The target is a DUF4913 domain-containing protein from Rhodococcus opacus. Its site is a patch of helices and loops where aromatic and aliphatic side chains lie beside polar and charged ones, and the binder is a nanobody (VHH). All structures and binding outcomes here are computational predictions, with nothing measured in the lab.

Target sequence: MNPDGPTPVDVAELLDRIADLEKRLAATGDRQDMFAQALDAFEGAVHSAAAVDVAALAADDKDDTEQDRQPEKIDMAVLYDWVHTHVGKWAQRKIPRSATGTSGMRWCPWWFQHPEAVSRFEALRRAWTVCVRAKDPTAMAVYFRDFYDRTLDALTSETGPFHACSPAGHRDTEFVPIAEPPWEGDPHGPTHTDDVPSRSA

Starting nanobody: QVQLQESGGGLVQPGGSLRLSCAASGSTSSIDVYGWYRQAPGKQRELVAAIISGGITSYADSVKGRFTISRDNAKNTVYLQMNSLKPEDTAVYYCTASVDGGTTVYWGQGTQVTVSS

The two are predicted to dock like this:
């Protein structure tokens, strides 16, 4: 029995399939247009919210003198209490008891001995301060989705700053610095200094 | 720059007590956290106690209830009172001072504590 070759082409069936594919392509284009419009609206909302947030922060600064402004200095006592209250006392995460031979989340009870953790928690605390006082009832949902979860995931990653630590204690380990590409900047760009790591303990 | 000078180490019998001192000099107003580390021979350094600016203290489980960290702000000196000492507390003890959110950590020279009968 001869195994038949391809079935004879039905022109009407092919035309129907082409029409269906064209309809699907148009619907995909419409969805892409909707997403582009939604992204444009979202960018507008983010820029307006950022402008309002900046204006609110500037208004808070209107009563201050320049001597009262201490941007970027971290108050470690405030930060420690905040992390204790808003992360340590209520967050429910499964954390292995030992770092050795264990995959999963990492935690250090001495998180403040990790500069990356200090910086990330301070940024989180500042975001929390804005979100908890916002009039928008969804602000705290955004806080958890965009700031809290991302901060905790970064810190507790097996490759994060706590990778050698466990609830039993802090291990003081060095990270290999991330290599940077060569930079040919303008005269006002960053100054290249090879010995920066040797200036600190 | 911050300079740290430890003192008060020595030989003590099990169950005894020692008080370590760490005198800080230099840019001490910028210090965020004082810590005491220890390192036993052949082991990695471990943080045993810390005192944060504002007086908050934290201890490793192995020393909690036996060790007390305290600070005298007027003298820029941090103390570690070690009570009920055990042979496993034998180590070189290092004072540390962290500034700039932990970006820079200054270390003392270390002082030997030996707990032996």
């Amino acid at each position: 029995m001869n195994p038949d070759g391809p079935t004879p082409v039905d022109v009407a069936e092919l035309l129907d399939r082409i029409a269906d594919l064209e309809k699907r392509l148009a619907a995909t284009g419409d969805r892409q247009d909707m997403f582009a419009q939604a992204l444009d609206a979202f960018e507008g909302a983010v820029h307006s919210a950022a402008a309002v947030d900046v204006a609110a922060l500037a208004a808070d600064d209107k009563d201050d003198t320049e001597q009262d402004r201490q941007p970027e200095k971290i108050d470690m006592a405030v930060l420690y209490d905040w992390v204790h209250t808003h992360v340590g006392k209520w967050a429910q995460r499964k954390i292995p008891r030992s770092a050795t031979g264990t995959s999963g989340m990492r935690w250090c009870p001495w998180w403040f001995q990790h500069p990356e953790a200090v910086s990330r928690f301070e940024a989180l605390r500042r975001a929390w301060t804005v979100c908890v006082r916002a009039k928008d009832p969804t602000a705290m949902a955004v806080y958890f989705r965009d700031f809290y979860d991302r901060t905790l995931d970064a810190l507790t990653s097996e490759t994060g700053p706590f990778h050698a630590c466990s609830p039993a204690g802090h291990r003081d380990t060095e990270f290999v610095p991330i290599a940077e590409p060569p930079w040919e900047g303008d005269p006002h760009g960053p100054t290249h200094t090879d010995d920066v790591p040797s200036r600190s303990a | 720059q911050v300079q740290l000078q430890e003192s008060g180490g020595g030989l003590v019998q099990p169950g005894g007590s020692l008080r370590l001192s760490c005198a800080a000099s230099g840019s001490t107003s910028s210090i965020d956290v004082y810590g005491w580390y220890r390192q036993a021979p052949g082991k990695q350094r471990e943080l045993v106690a810390a005192i944060i600016s504002g007086g908050i203290t934290s201890y490793a489980d192995s020393v909690k209830g036996r060790f007390t960290i305290s600070r005298d702000n007027a003298k820029n000196t941090v103390y570690l009172q070690m009570n009920s000492l055990k042979p496993e507390d034998t180590a070189v003890y290092y004072c540390t001072a962290s500034v700039d959110g932990g970006t820079t950590v200054y270390w003392g020279q270390g002082t030997q504590v030996t707990v032996s009968s």

Numbering runs sequentially along each chain and does not follow an antibody scheme. In the starting model, the nanobody's CDR2 covers the hydrophobic part of the site: I52 rests on the target's M76, Y80 and F112, I56 on A77 and Y80, A50 on W110 and F112, and S58 on W110. From CDR1, D32 lies against the target's M76 and V33 against F112.

The nanobody framework also takes part. L47 meets the target's W110 and Q113, Y37 hydrogen bonds to Q113 and leans on H170, Q44 hydrogen bonds to R171, and R45 forms a salt bridge with D172. Each step modifies the working design, meaning the best one so far, and is compared with it.

The first step, A50M/S58G in CDR2, is expected to give a weaker binder. Both original residues touch the target's W110, with A50 also on F112, and the variant has no reliable modelled pose. Methionine may crowd the rings while glycine removes a contact and loosens the backbone, but the two effects cannot be separated.

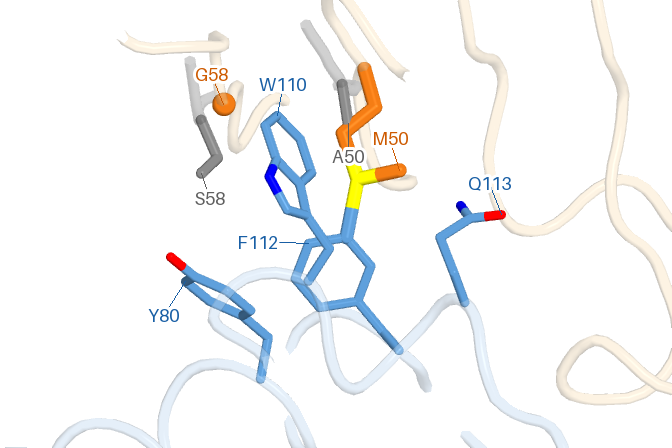
A50M/S58G with the old side chains in gray, the new in orange, and target residues Y80, W110, F112 and Q113 in blue. Dashes in these pictures mark polar contacts in a single prediction; only those that persist from model to model count as bonds in the text.

With G54N, also in CDR2, a weaker binder is again expected. G54 only grazes the target's A77, yet the asparagine variant cannot be placed with confidence. Glycine allows backbone angles that most residues find costly, so the loop may depend on it, or there may be too little room for a side chain.

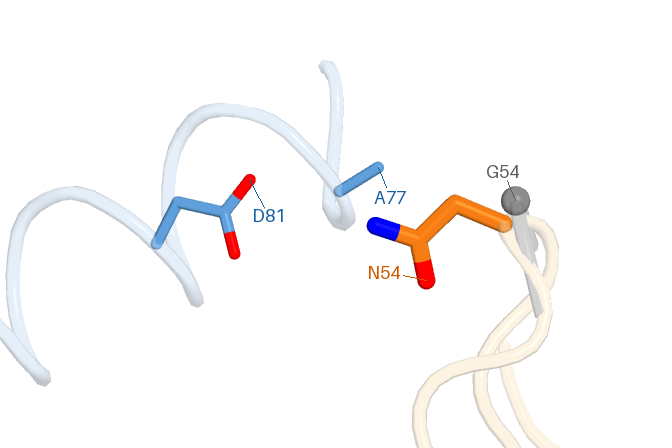
G54N beside target residues A77 and D81.

G54Q/G101Y, spanning CDR2 and CDR3, is expected to bind more weakly. G54 lies just within reach of the target's A77, and G101 of P115 and V118. Once both carry large side chains, no dependable pose emerges. Either substitution could cause crowding or reshape its loop.

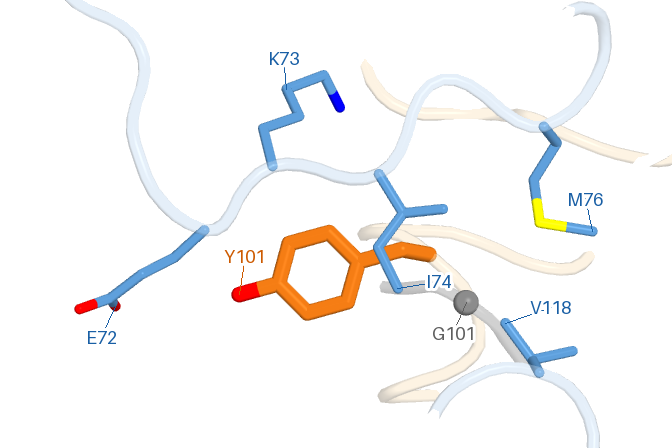
G101Y overlaid on the earlier design's pose, near target residues K73, I74, M76 and V118.

The CDR2 pair A50R/I52L is predicted to make a weaker binder. A50 and I52 together cover the target's M76, Y80, W110 and F112, and the variant's placement is uncertain. A long, charged arginine seems a poor match for a small space against aromatic rings, although the leucine may share the blame.

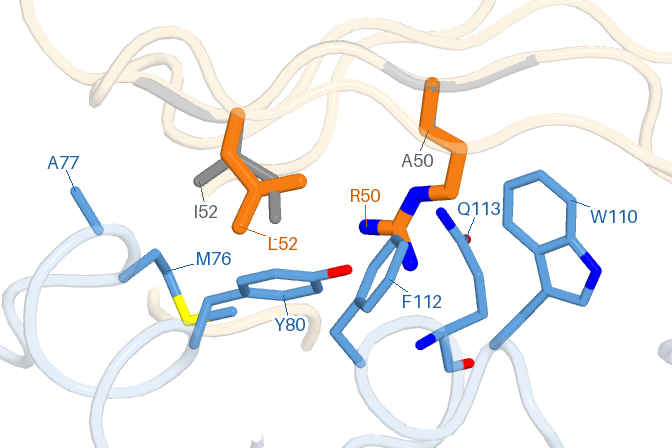
A50R/I52L overlaid on the earlier design's pose, with target residues M76, Y80, W110 and F112.

For D32Y/G102L, the expectation is a weaker binder. D32 in CDR1 sits against the target's M76, while G102 in CDR3 brushes P115. Larger hydrophobic groups could in principle suit both partners, but the model finds no convincing arrangement, so there are no new contacts to explain the result.

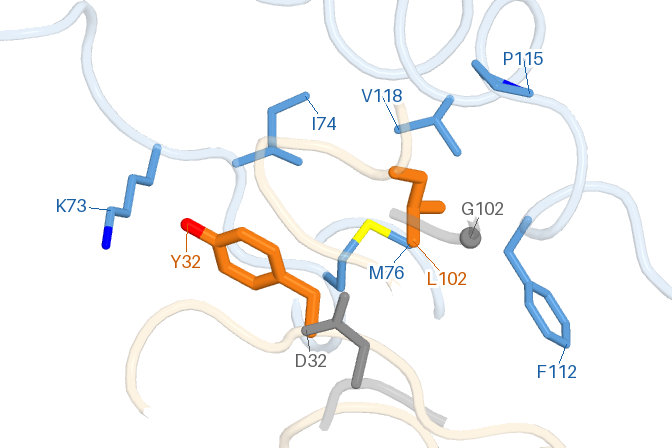
D32Y/G102L with target residues M76, F112, P115 and V118.

D32N/S58G is likewise expected to be a weaker binder. It alters the residues lying on the target's M76 and W110, and leaves the pose unresolved. Asparagine keeps the size of aspartate but drops its charge. S58G has now appeared in two unfavorable pairs, which casts suspicion on it without isolating it.

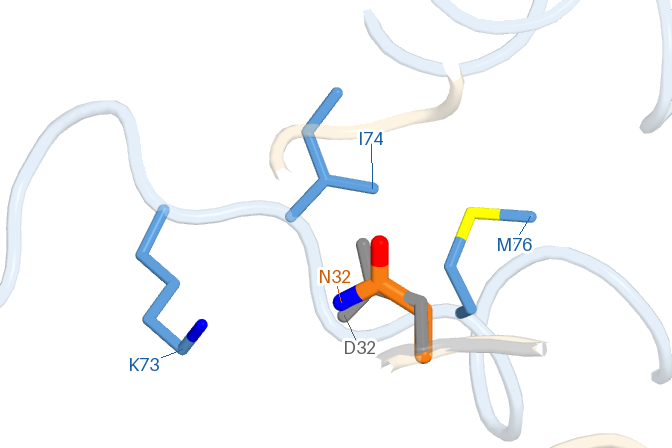
D32N overlaid on the earlier design's pose, near target residues K73, I74 and M76.

S98N, in CDR3, is expected to produce a stronger binder. Serine hardly reaches the target's Q113, whereas asparagine forms a hydrogen bond with it. The amide extends farther than the hydroxyl and can both donate and accept, which probably lets it bridge the gap to the glutamine. S98N becomes part of the working design.

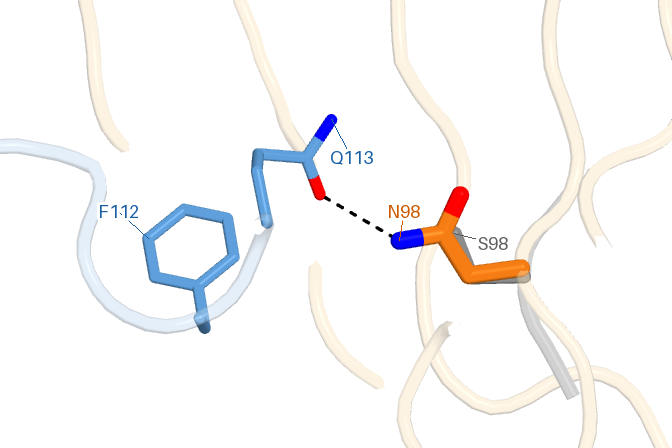
S98N beside target residues F112 and Q113.

On that background, I52L alone is expected to yield a weaker binder. Isoleucine contacts the target's M76, Y80 and F112, while leucine keeps the aromatic partners and loses M76. The two side chains are isomers of similar hydrophobicity, so shape seems to matter here: moving the branch one carbon outward apparently spoils the fit.

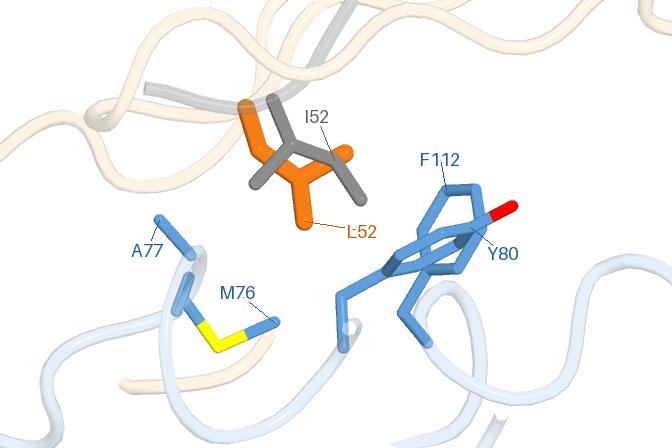
I52L among target residues M76, A77, Y80 and F112.

A weaker binder is also predicted from S29E/V33Y in CDR1. Glutamate, like serine, only skims the target's K73 and makes no salt bridge. Tyrosine retains valine's contact with the target's F112, hydrogen bonds to its backbone, and both touches and hydrogen bonds to Q113. The backbone of nanobody S30 also gains a hydrogen bond to K73. However, nanobody N98 loses its bond to Q113, perhaps because tyrosine competes for the same partner. New contacts need not repay the ones they displace.

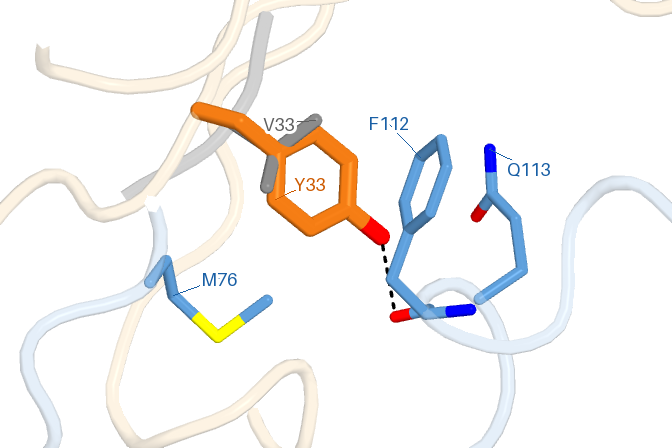
V33Y with target residues M76, F112 and Q113.

S29R is expected to leave binding about the same. Serine is only marginally in touch with the target's K73, and arginine finds no consistent partner. This CDR1 position probably faces mostly solvent, where a long charged side chain costs and gains little. The working design keeps S29.

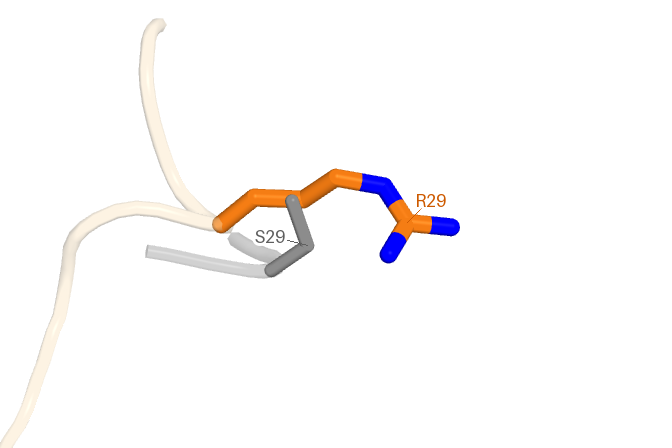
S29R, with no target residue near enough to be drawn.

S58P/G101A is expected to be a much stronger binder. In the working design, S58 only brushes the target's W110 and F112, but proline settles against both and against Y80. Its compact ring is a good general partner for aromatic faces, and it also restricts the backbone. In CDR3, glycine's glancing approach to the target's P115 and V118 becomes a firm contact between the alanine methyl and V118. Nanobody I52 additionally reaches the target's A77.

Both substitutions plausibly fill small hydrophobic gaps, and neither can be credited alone. They are carried forward together with S98N.

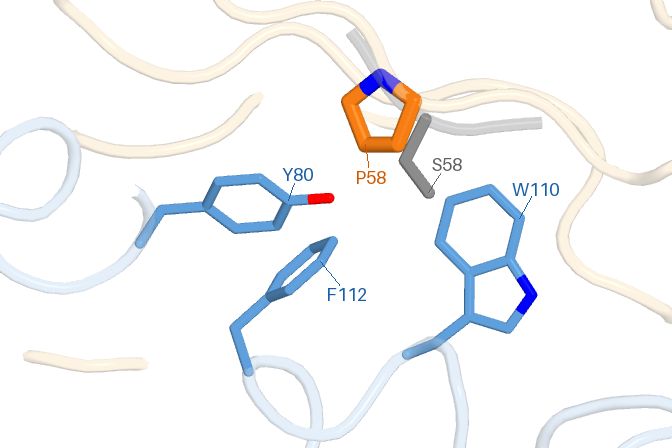
S58P beside target residues Y80, W110 and F112.

I52T is expected to be a far weaker binder than this new working design. Isoleucine now spans the target's M76, A77, Y80 and F112, and with threonine there is no trustworthy pose. Threonine keeps the beta branch but is shorter and carries a hydroxyl, suggesting that branching is not enough without nonpolar reach.

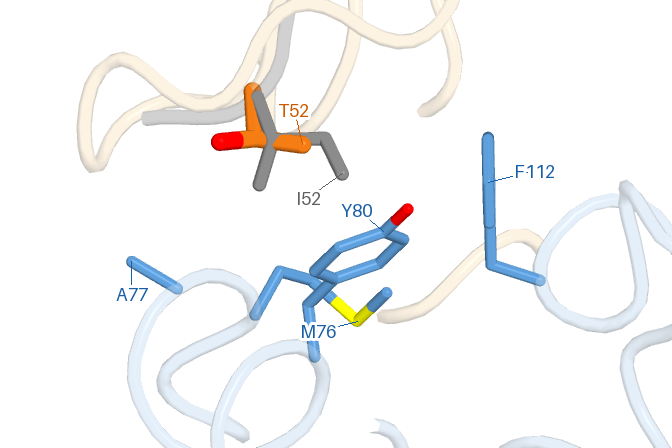
I52T overlaid on the earlier design's pose, with target residues M76, A77, Y80 and F112.

With D32L in CDR1, the prediction is a much weaker binder. Leucine lies on the target's M76 just as aspartate does, but the nanobody shifts, and its Y37 comes against the target's H170. Leucine beside methionine looks reasonable, and these contacts do not explain the loss. Aspartate may help maintain the loop's shape or solvation.

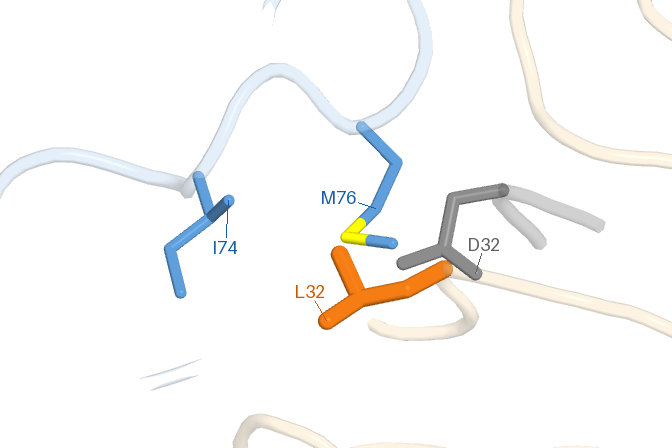
D32L near target residues I74 and M76.

S29V makes no appreciable difference to expected binding. Valine has the same faint contact with the target's K73 as serine, consistent with a position on the rim of the interface. The substitution is not kept.

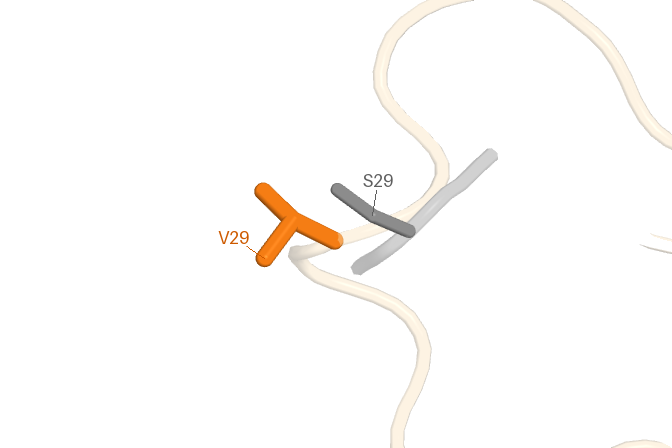
S29V, with no target residue within drawing distance.

P58L/G102L is expected to give a much weaker binder. Leucine at 58 meets the same target residues as proline, Y80, W110 and F112, while leucine at 102 turns a light touch on P115 into packing against P115 and V118. Yet the pose moves, and the hydrogen bond from nanobody N98 to the target's Q113 disappears. Extra bulk at either position may push the surfaces out of register, and losing proline's rigidity could contribute.

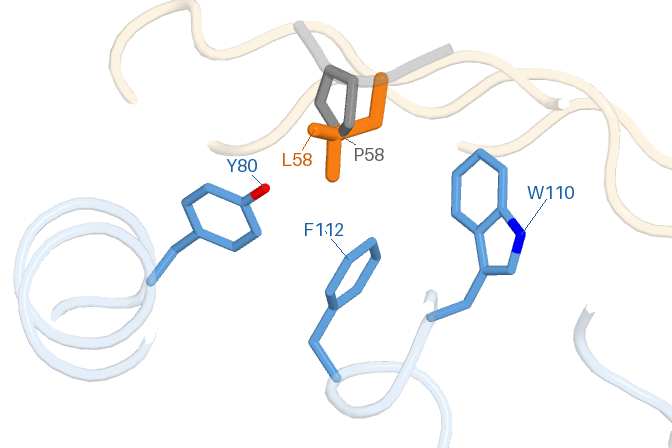
P58L beside target residues Y80, W110 and F112.

From I52S, a far weaker binder is expected. Small, polar serine replaces the side chain that covers the target's M76, A77, Y80 and F112, and the complex can no longer be modelled with confidence. As with threonine, the likely cause is lost hydrophobic packing at the center of the site.

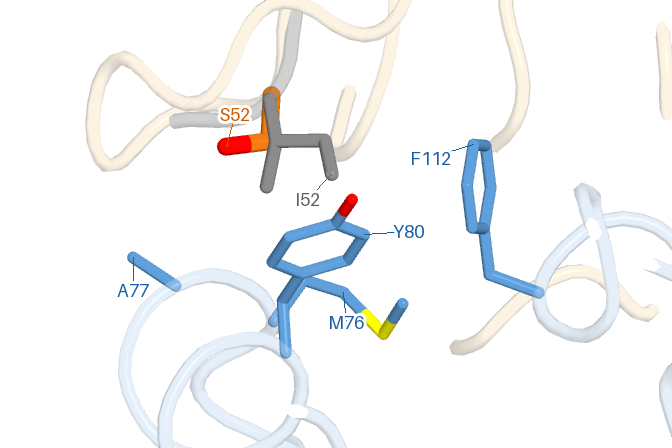
I52S overlaid on the earlier design's pose, with target residues M76, A77, Y80 and F112.

S30I, in CDR1, is expected to bind about as well as the working design. Serine grazes the target's K73, and isoleucine has no lasting contact. The pose changes, bringing nanobody Y37 onto the target's H170 and A50 onto W110, with no net predicted benefit. A shift is therefore not always harmful, but S30 stays.

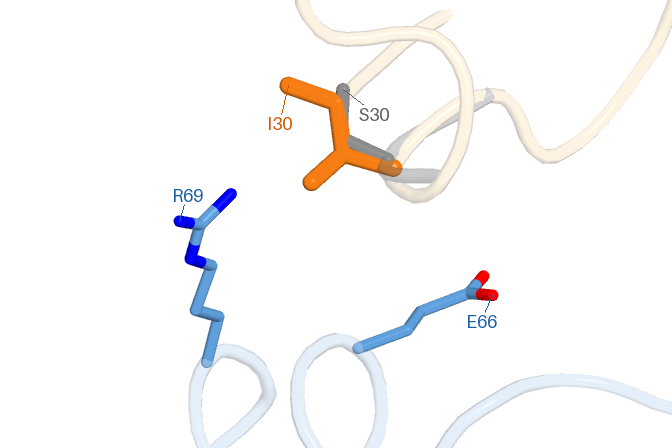
S30I with the old binder overlaid on the new pose, near target residues E66 and R69.

A50F, in CDR2, is expected to make a much weaker binder. In the working design alanine rests on the target's F112, and phenylalanine extends to W110 and Q113 as well. The nanobody moves, however: its L47 gains the target's H170 while its V33 loses F112. The ring probably acts as a wedge where a methyl group lets the surfaces close.

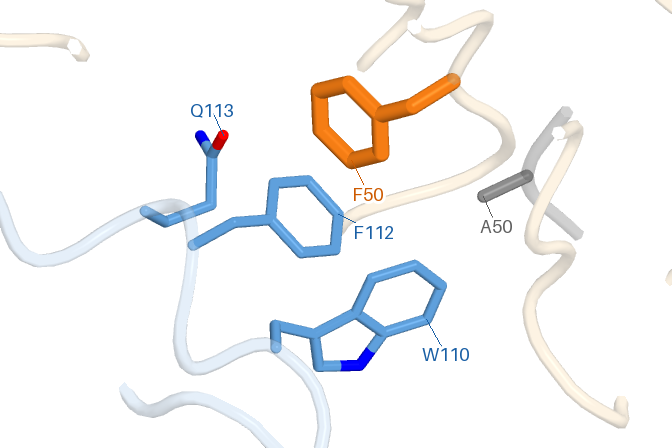
A50F among target residues W110, F112 and Q113.

The best design overall is S58P/S98N/G101A. It is expected to be a much stronger binder than the starting nanobody, although confidence in its modelled interface is only moderate.

Final sequence: QVQLQESGGGLVQPGGSLRLSCAASGSTSSIDVYGWYRQAPGKQRELVAAIISGGITPYADSVKGRFTISRDNAKNTVYLQMNSLKPEDTAVYYCTANVDAGTTVYWGQGTQVTVSS

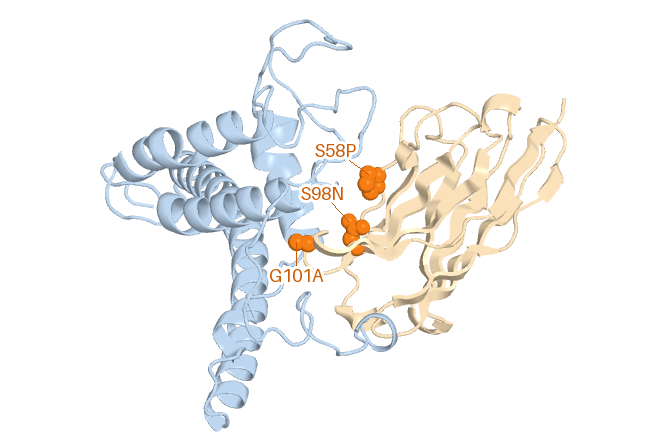
The whole final complex, with the target in pale blue, the nanobody in pale orange and the side chains of S58P/S98N/G101A as orange spheres.

For this target, the predictions favor closely fitted nonpolar side chains over M76, A77, Y80, W110 and F112. The nanobody supplies them through V33, L47, A50, I52, I56 and P58. Isoleucine is preferred at 52 over leucine, threonine and serine, and position 50 does best when small. Proline at 58 is favored in combination with alanine at 101, which reaches the target's V118. On the polar side, the preferred design hydrogen bonds to the target's Q113 through N98 and Y37. It also retains the framework links from Q44 to the target's R171 and from R45 to D172, though no step tests the framework.

The predictions argue against bulk at nanobody position 50, short polar residues at 52, and replacing D32 or G54. Large residues at 33, 58, 101 and 102 also fare poorly, but appear only in paired substitutions, while the single changes at 29 and 30 make little difference. Overall, they favor small additions that close an existing gap while preserving the hydrophobic fit and the hydrogen bond between nanobody N98 and the target's Q113.